# A minibinder against a helical face of TnpV

The surface this binder covers on the TnpV protein from Eubacteriales is one face of a helix, plus a lysine from a nearby loop. Methionine, tryptophan, valine and alanine form a nonpolar patch, bordered by glutamine, asparagine and arginine side chains. The binder is a 68-residue miniprotein that meets this face with helices 1 and 3.

Target sequence: MKLTYTNVNGYLIPNLTYKSGEQMEQLGKYGFLRRDYLKNHRNSTYQVMLLQDTIGEHLLEVDKAAREREEVILEQLEEKEPLPDKEKDQMAWVRAANQHRAIAEEIILKELIYA

Starting binder sequence: MSKEEKREKIRQQIKDLIDFFKNNMGPKAQEELQEIVEEYEEEDGGDGEESDEKILKKLYELFDKYFR

The two are predicted to dock like this:
């Protein structure tokens, strides 16, 4: 475990990245979407989280919540609109599964990522 | 079905399967998908029908392997 430092206006600021770096390596798609959103549209918040070394924890928490929410949404969609018989029409099954994931993603983006 | 309609249907199936695999496969299977797509892009540098049918066959084989 090693800390590195960056010189900012004459002050050595620790690169608070060892734990955050490991956490960011664990991110799935929603974690990276959240990072991109913060970086591009909430940049002040993003920079504060970098300085406080809390960005990795935040992104991992959002990524986990998004995956858990996705599982729930996909279950609800399957109950409401059961997938067609995969053995009878494999491509219809594939297309319906893709549609369910697209719906879930749209909901998650609004609720958790672009929040 | 015309020849052009058949090719478009095949390309739509390719797209649907690739989307499905991107959403539903772990890292190891994603590497297999990437190899299939890279081979297709090298052969389909402007081409059509034979490359499309070849990749679709490989995508079905990948589906059978992981999703049966």
């Amino acid at each position: 475990m090693k800390l590195t430092y960056t010189n900012v206006n004459g002050y050595l600021i620790p690169n608070l990245t060892y734990k955050s770096g490991e956490q960011m390596e664990q991110l799935g798609k929603y974690g990276f979407l959240r990072r991109d959103y913060l970086k591009n549209h909430r940049n002040s918040t993003y920079q504060v989280m970098l300085l406080q070394d809390t960005i990795g924890e935040h992104l991992l928490e959002v990524d986990k919540a998004a995956r858990e929410r996705e599982e729930v949404i996909l279950e609800q969609l399957e109950e409401k609109e059961p997938l067609p018989d995969k053995e009878k029409d494999q491509m219809a099954w594939v297309r319906a599964a893709n549609q369910h994931r697209a719906i879930a993603e749209e909901i998650i983006l609004k609720e958790l990522i672009y929040a | 079905m015309s020849k052009e309609e058949k090719r478009e249907k095949i390309r739509q199936q390719i797209k649907d399967l690739i989307d499905f695999f991107k959403n539903n496969m772990g890292p190891k299977a994603q590497e297999e998908l990437q190899e299939i797509v890279e081979e297709y892009e090298e052969e389909d540098g402007g081409d059509g029908e034979e490359s499309d049918e070849k990749i679709l066959k490989k995508l079905y084989e990948l589906f059978d392997k992981y999703f049966r």

All structures and changes in binding described here are computed predictions, not measurements. Each step makes one substitution in the reference, the best design so far, and is judged against it.

## Helix 3 and the C-terminal tail

Step 1, p.Arg68Gln, changes the binder's terminal residue, which only grazes target Lys86 and Glu87. The predicted effect on binding is neutral, and the reference keeps Arg68. Glutamine still brushes Lys86, and losing the positive charge seems to matter little at so peripheral a position.

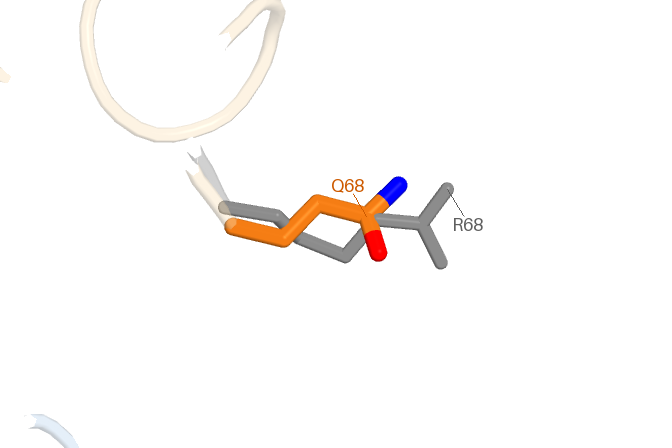
The p.Arg68Gln site, with the old side chain gray and the new one orange; target residues, blue in close-ups, are too distant to be drawn here. The close-ups each come from a single predicted structure, whose polar contacts are dashed; some don't hold up in repeat predictions, and the text doesn't count them.

Step 2, p.Phe63Asp, replaces a helix 3 ring that rests against target Lys86, Gln90, Trp93 and Val94. Predicted binding is weaker, so Phe63 stays. The variant cannot be placed reliably on the target, but a short carboxylate is plausibly a poor partner for tryptophan and valine, which offer little in return for the water it must shed.

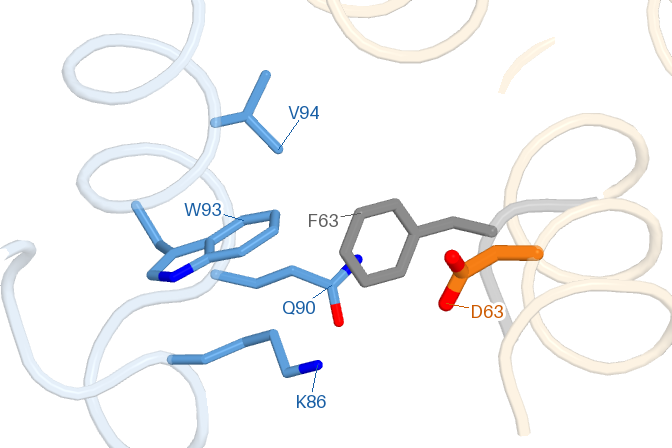
The p.Phe63Asp variant laid onto the reference pose, with target Lys86, Gln90, Trp93 and Val94.

Step 3, p.Phe63Ile, swaps the same ring, seated on target Trp93 and its neighbours, for an aliphatic side chain. The computed verdict is a loss, and the substitution is dropped. No dependable binding geometry emerges. Nonpolar character alone appears insufficient, perhaps because isoleucine branches next to the backbone and fills the space differently.

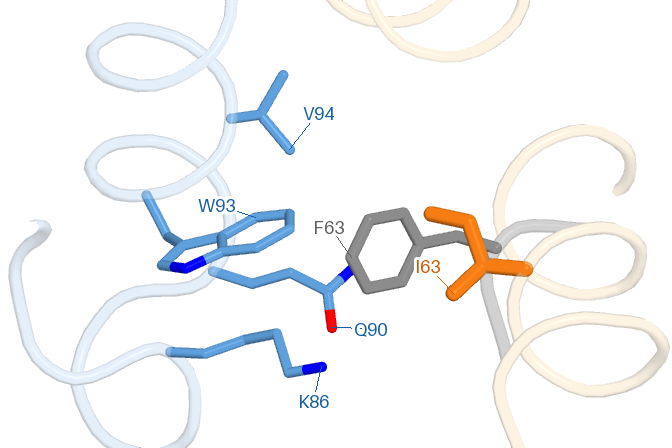
The p.Phe63Ile variant overlaid on the reference pose, beside target Lys86, Gln90, Trp93 and Val94.

## The middle of helix 1

Step 4, p.Asp16Leu, alters a binder residue linked to target Asn98 by a backbone hydrogen bond. It is predicted to make the binder hold the target less well, and is set aside. The variant's placement is uncertain, so the fate of that bond is unknown. A nonpolar side chain may be ill suited to the patch's polar border.

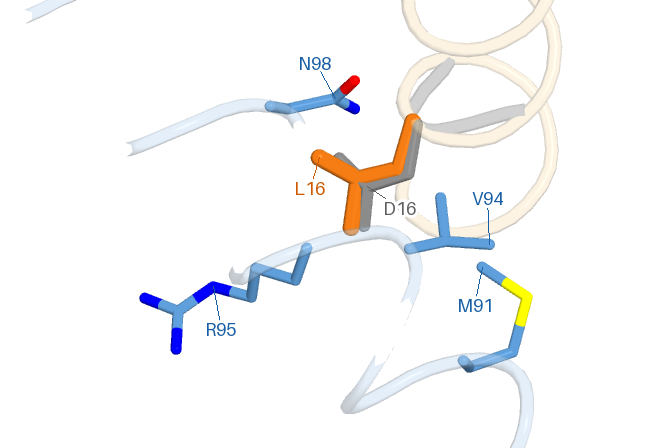
The p.Asp16Leu variant laid onto the reference pose, with target Met91, Val94, Arg95 and Asn98.

Step 5, p.Asp16His, puts a polar ring in place of that same partner of target Asn98. The modelled interaction loses strength against the reference, which retains Asp16. Again there is no trustworthy pose to inspect. Taken with leucine, this suggests that aspartate's small size or negative charge matters more than polarity as such.

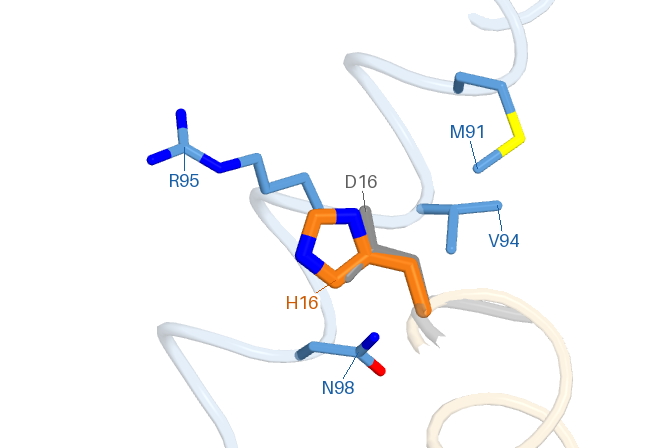
The p.Asp16His variant overlaid on the reference pose, near target Met91, Val94, Arg95 and Asn98.

## Helix 2

Step 6, p.Pro27Tyr, replaces a binder proline that has no persistent contact with the target. The prediction for binding is unfavorable, and Pro27 remains. The complex is poorly defined, and the contacts do not explain the result. Proline often suits the start of a helix, so an effect on the binder's own shape is one possibility.

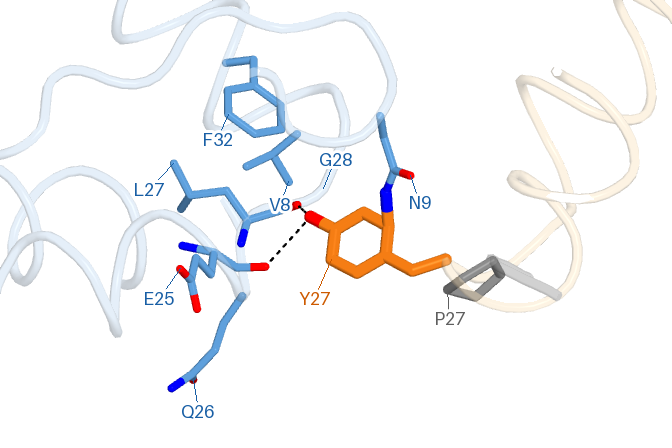
The p.Pro27Tyr site, with target Val8, Asn9, Glu25, Gln26, Leu27, Gly28 and Phe32.

## Around target Val94

Step 7, p.Leu17Gln, changes a helix 1 leucine that lies against target Met91 and Val94. Binding is expected to be weaker, so the leucine is kept. The variant finds no well-defined position on the target. Probably an amide, which needs hydrogen-bonding partners, makes a poor cover for methionine and valine.

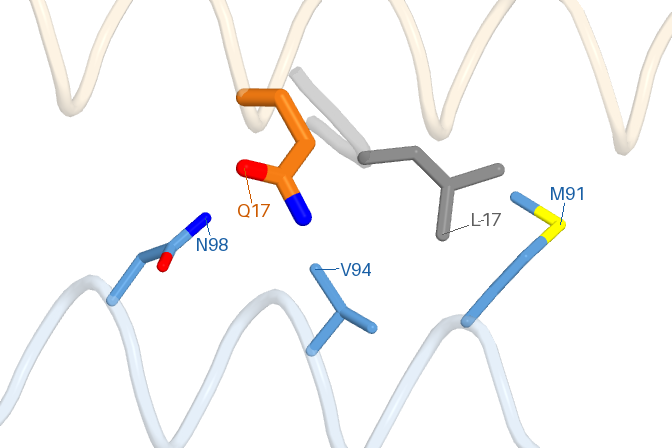
The p.Leu17Gln site, with target Met91, Val94 and Asn98.

Step 8, p.Phe63Arg, puts a long, positive side chain where the binder's ring meets target Lys86, Gln90, Trp93 and Val94. This comes out as a predicted loss, leaving the reference unchanged. Without a reliable pose I can only infer the cause: arginine would bring charge onto a nonpolar surface, close to a lysine of the same sign.

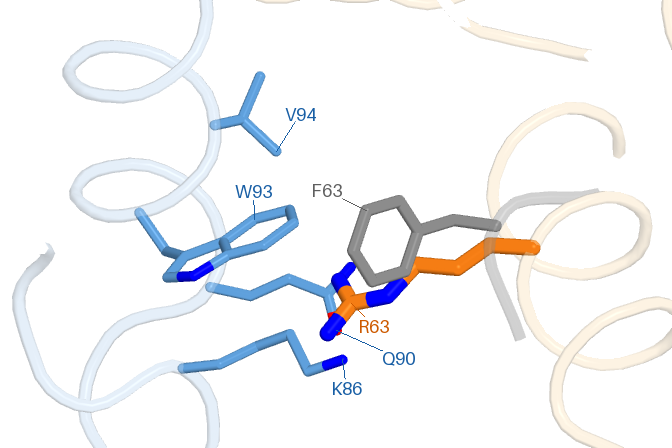
The p.Phe63Arg variant laid onto the reference pose, with target Lys86, Gln90, Trp93 and Val94.

## Helix 1 along target Asn98 and Arg101

Step 9, p.Asp19Thr, replaces a binder aspartate that just skims target Asn98. The binder is predicted to bind far better, and this variant becomes the reference. Thr19 now sits snugly against Asn98. Its compact, uncharged side chain probably approaches at a lower cost in lost hydration, although so modest a contact may not explain the whole gain.

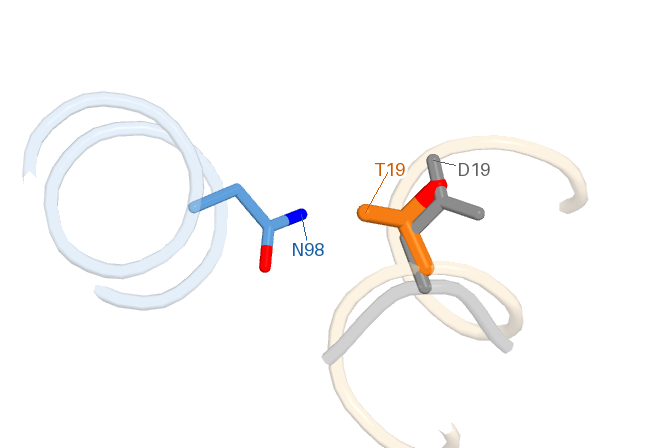
The p.Asp19Thr site beside target Asn98.

Step 10, p.Ile18Leu, changes the adjacent binder residue, which makes no lasting contact with the target. The computed interaction keeps about the strength of the reference, and Ile18 stays. Leucine does not engage the target either, and presumably does much the same job within the binder.

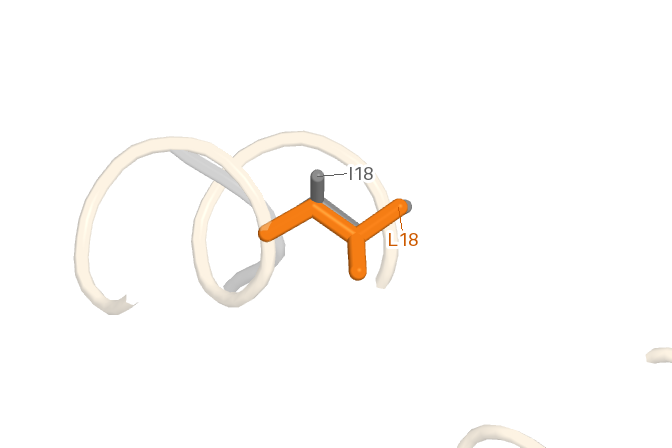
The p.Ile18Leu site, with no target residue near enough to be drawn.

Step 11, p.Phe20His, alters a binder residue that covers target Trp93, Val94 and Ala97 and shares a backbone hydrogen bond with Asn98. The predicted effect is strongly unfavorable, and Phe20 is retained. The variant has no convincing docked arrangement. Histidine is aromatic too, but is likely too small and polar to cover this surface as phenylalanine does.

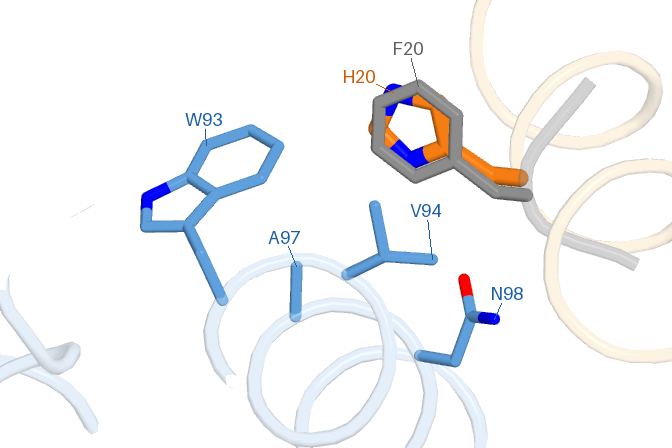
The p.Phe20His site, with target Trp93, Val94, Ala97 and Asn98.

Step 12, p.Asn24Glu, replaces a binder asparagine that, in the current reference, makes only glancing contact with target Arg101. Predicted binding is stronger, and Glu24 joins Thr19 in the reference. The glutamate forms a salt bridge with Arg101. It adds both a negative charge and a methylene of reach, which together probably let it meet the guanidinium group comfortably.

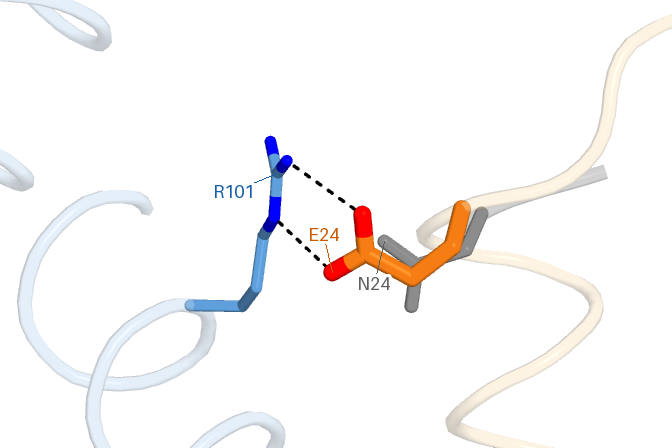
The p.Asn24Glu site beside target Arg101.

Step 13, p.Phe20Gly, removes the binder side chain that spans target Trp93, Val94 and Ala97. The computed verdict is a large loss, and the substitution is discarded. No pose can be assigned with confidence. As with histidine, the likely cost is lost nonpolar coverage, and glycine's flexibility may also loosen helix 1.

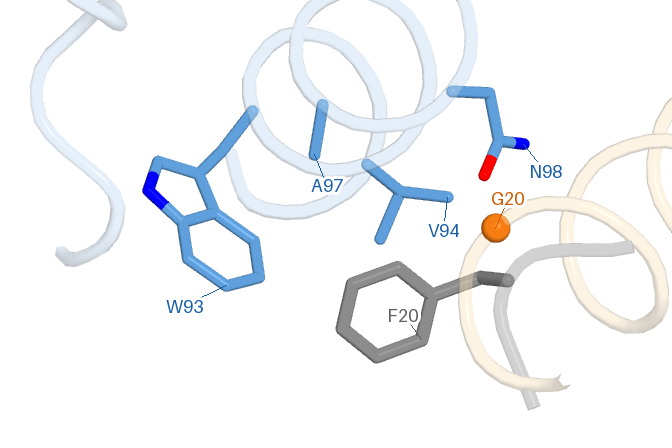
The p.Phe20Gly variant overlaid on the reference pose, with target Trp93, Val94, Ala97 and Asn98.

Step 14, p.Asn23Asp, turns a binder amide that leans on target Arg101 into a carboxylate of similar size. The variant is predicted to bind far worse, so Asn23 stays. Asp23 still lies against Arg101, without a salt bridge, and the contacts do not account for the drop. It may pay for a partly buried charge while repelling the binder's own Glu24.

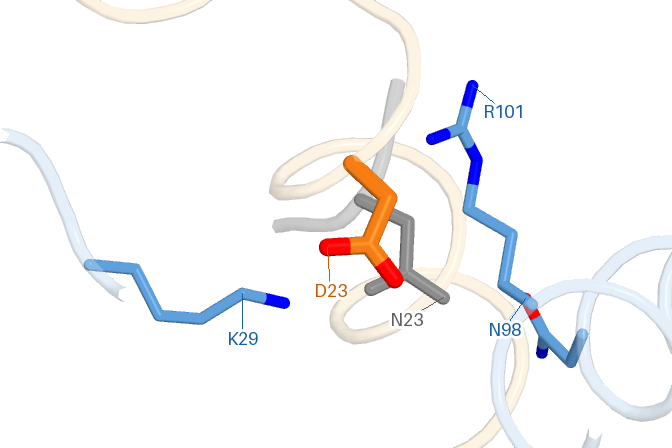
The p.Asn23Asp site, with target Lys29, Asn98 and Arg101.

## Around target Gln90 and Met91

Step 15 repeats p.Phe63Arg in the reference carrying Thr19 and Glu24, where the ring contacts target Gln90, Trp93 and Val94. The modelled interaction loses a great deal of strength, and Phe63 is kept. Arg63 hydrogen-bonds to Gln90 but gives up the nonpolar packing. Binder Leu17 also loses target Val94, and binder Phe67 loses its backbone hydrogen bond to target Lys86, suggesting that arginine disturbs the seating of both helices.

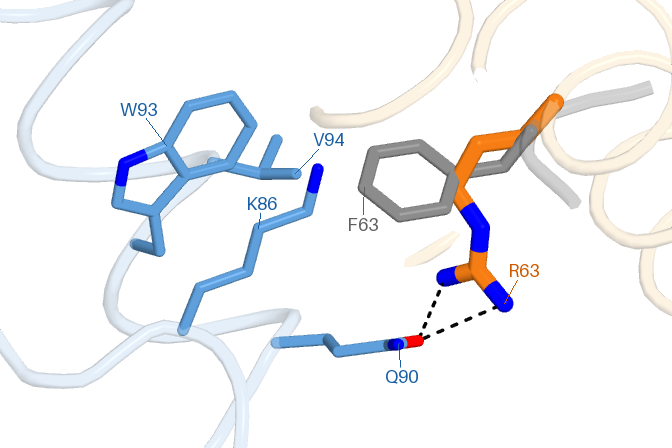
The p.Phe63Arg site, with target Lys86, Gln90, Trp93 and Val94.

Step 16, p.Gln13Asp, shortens a helix 1 residue resting on target Met91 and gives it a negative charge. The call on predicted binding is favorable, and Asp13 enters the reference. It keeps the Met91 contact and adds a salt bridge with target Arg95, the likeliest source of the gain. Helix 3 adjusts too: binder Phe63 regains target Lys86, while binder Tyr60 comes off Met91.

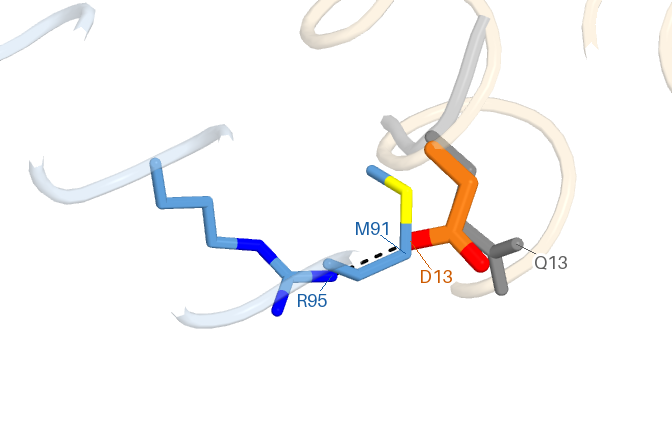
The p.Gln13Asp site, with target Met91 and Arg95.

## Across the face from target Trp93 to Arg101

Step 17 revisits p.Phe20His with binder Asp13 in place. Phe20 still covers target Trp93, Val94 and Ala97, with its backbone hydrogen bond to Asn98. Computed binding is far weaker, and the reference stands. His20 preserves that bond and touches Trp93 and Val94, but loses Ala97, while binder Leu17 parts from Val94. This supports the idea that the patch needs a larger, less polar ring.

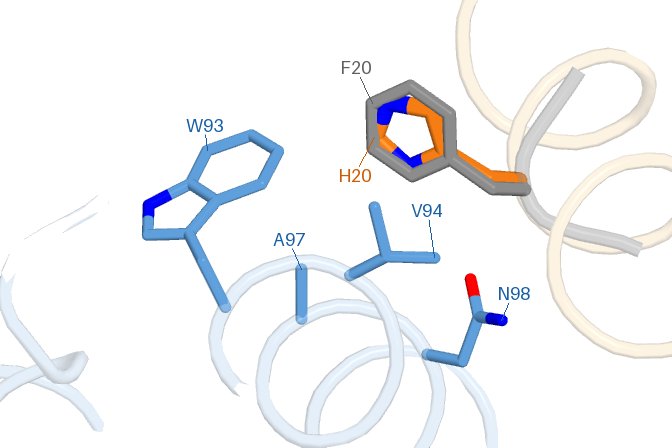
The p.Phe20His site among target Trp93, Val94, Ala97 and Asn98.

Step 18, p.Glu24Asp, takes a methylene out of the binder side chain that pairs with target Arg101. The result is a predicted loss, so Glu24 remains. Aspartate still makes the salt bridge, so the contacts alone do not explain the difference. Glutamate may reach with better geometry, and it generally suits a helix better than either aspartate or asparagine.

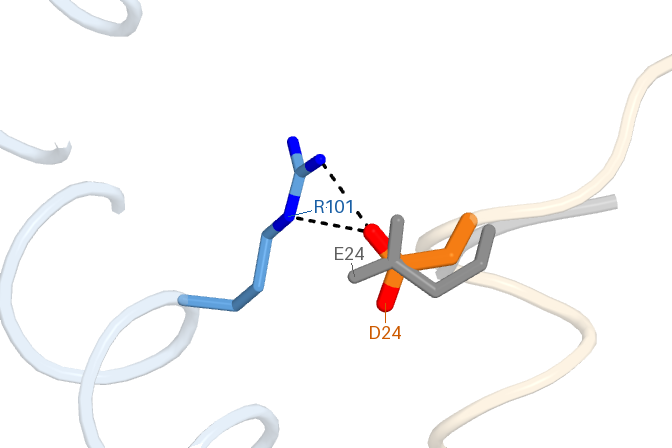
The p.Glu24Asp site beside target Arg101.

Step 19, p.Phe63Leu, exchanges the binder ring lying on target Lys86, Gln90, Trp93 and Val94 for a smaller nonpolar group. The variant is expected to bind about as well as the reference, which keeps Phe63. Leu63 contacts only Gln90, but binder Tyr60 returns to target Met91 and binder Phe67 settles on target Trp93. These neighbours may compensate. Isoleucine was tried in an earlier reference, so its different outcome could reflect either side-chain shape or background.

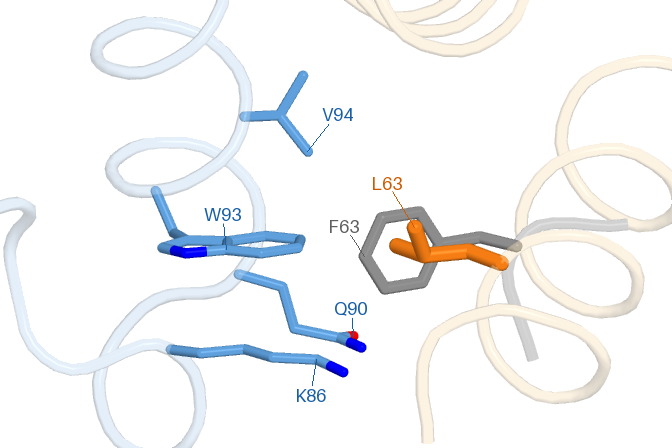
The p.Phe63Leu site, with target Lys86, Gln90, Trp93 and Val94.

## The interface as a whole

The best design is the step 16 variant, p.Gln13Asp/p.Asp19Thr/p.Asn24Glu. It is predicted to bind far better than the starting design, and its interface is modelled with confidence.

Final binder sequence: MSKEEKREKIRQDIKDLITFFKNEMGPKAQEELQEIVEEYEEEDGGDGEESDEKILKKLYELFDKYFR

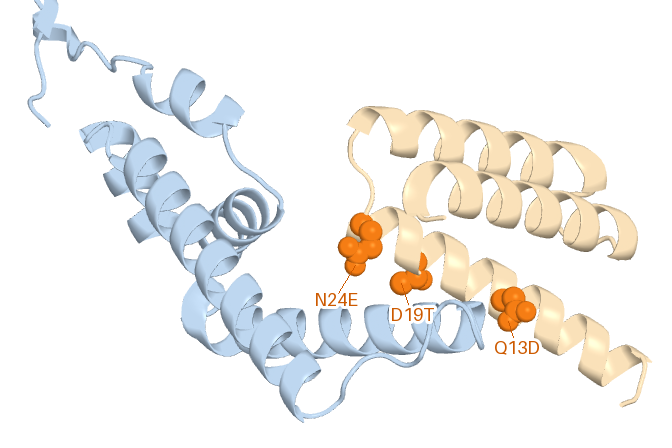
The whole final complex, with the target pale blue, the binder pale orange and the side chains of p.Gln13Asp/p.Asp19Thr/p.Asn24Glu as orange spheres.

The predictions favor a nonpolar centre, with binder Leu17 on target Met91 and Val94, binder Phe20 on target Trp93, Val94 and Ala97, and binder Phe63 reaching from target Trp93 and Val94 to Gln90 and Lys86. Position 20 prefers phenylalanine by a wide margin over the alternatives tried, whereas position 63 also accepts leucine in the best design. Binder Phe67 adds a backbone hydrogen bond to target Lys86.

Around that centre they favor precisely placed polar residues. Binder Asp13 pairs with target Arg95, and binder Glu24 with target Arg101. Between them, the binder's small, uncharged Thr19, which brings the largest predicted gain, fits against target Asn98, while binder Asp16 rests on Arg95 and keeps its backbone hydrogen bond to Asn98.

On the binder, the predictions argue against either charge at position 63, and against isoleucine there in the starting design. They also disfavor glutamine at 17, histidine or glycine at 20, leucine or histidine at 16, the shorter acid at 24 and tyrosine in place of Pro27. Nor do the target's arginines make acids welcome everywhere: at binder positions 19 and 23, neutral threonine and asparagine are predicted to serve far better than aspartate.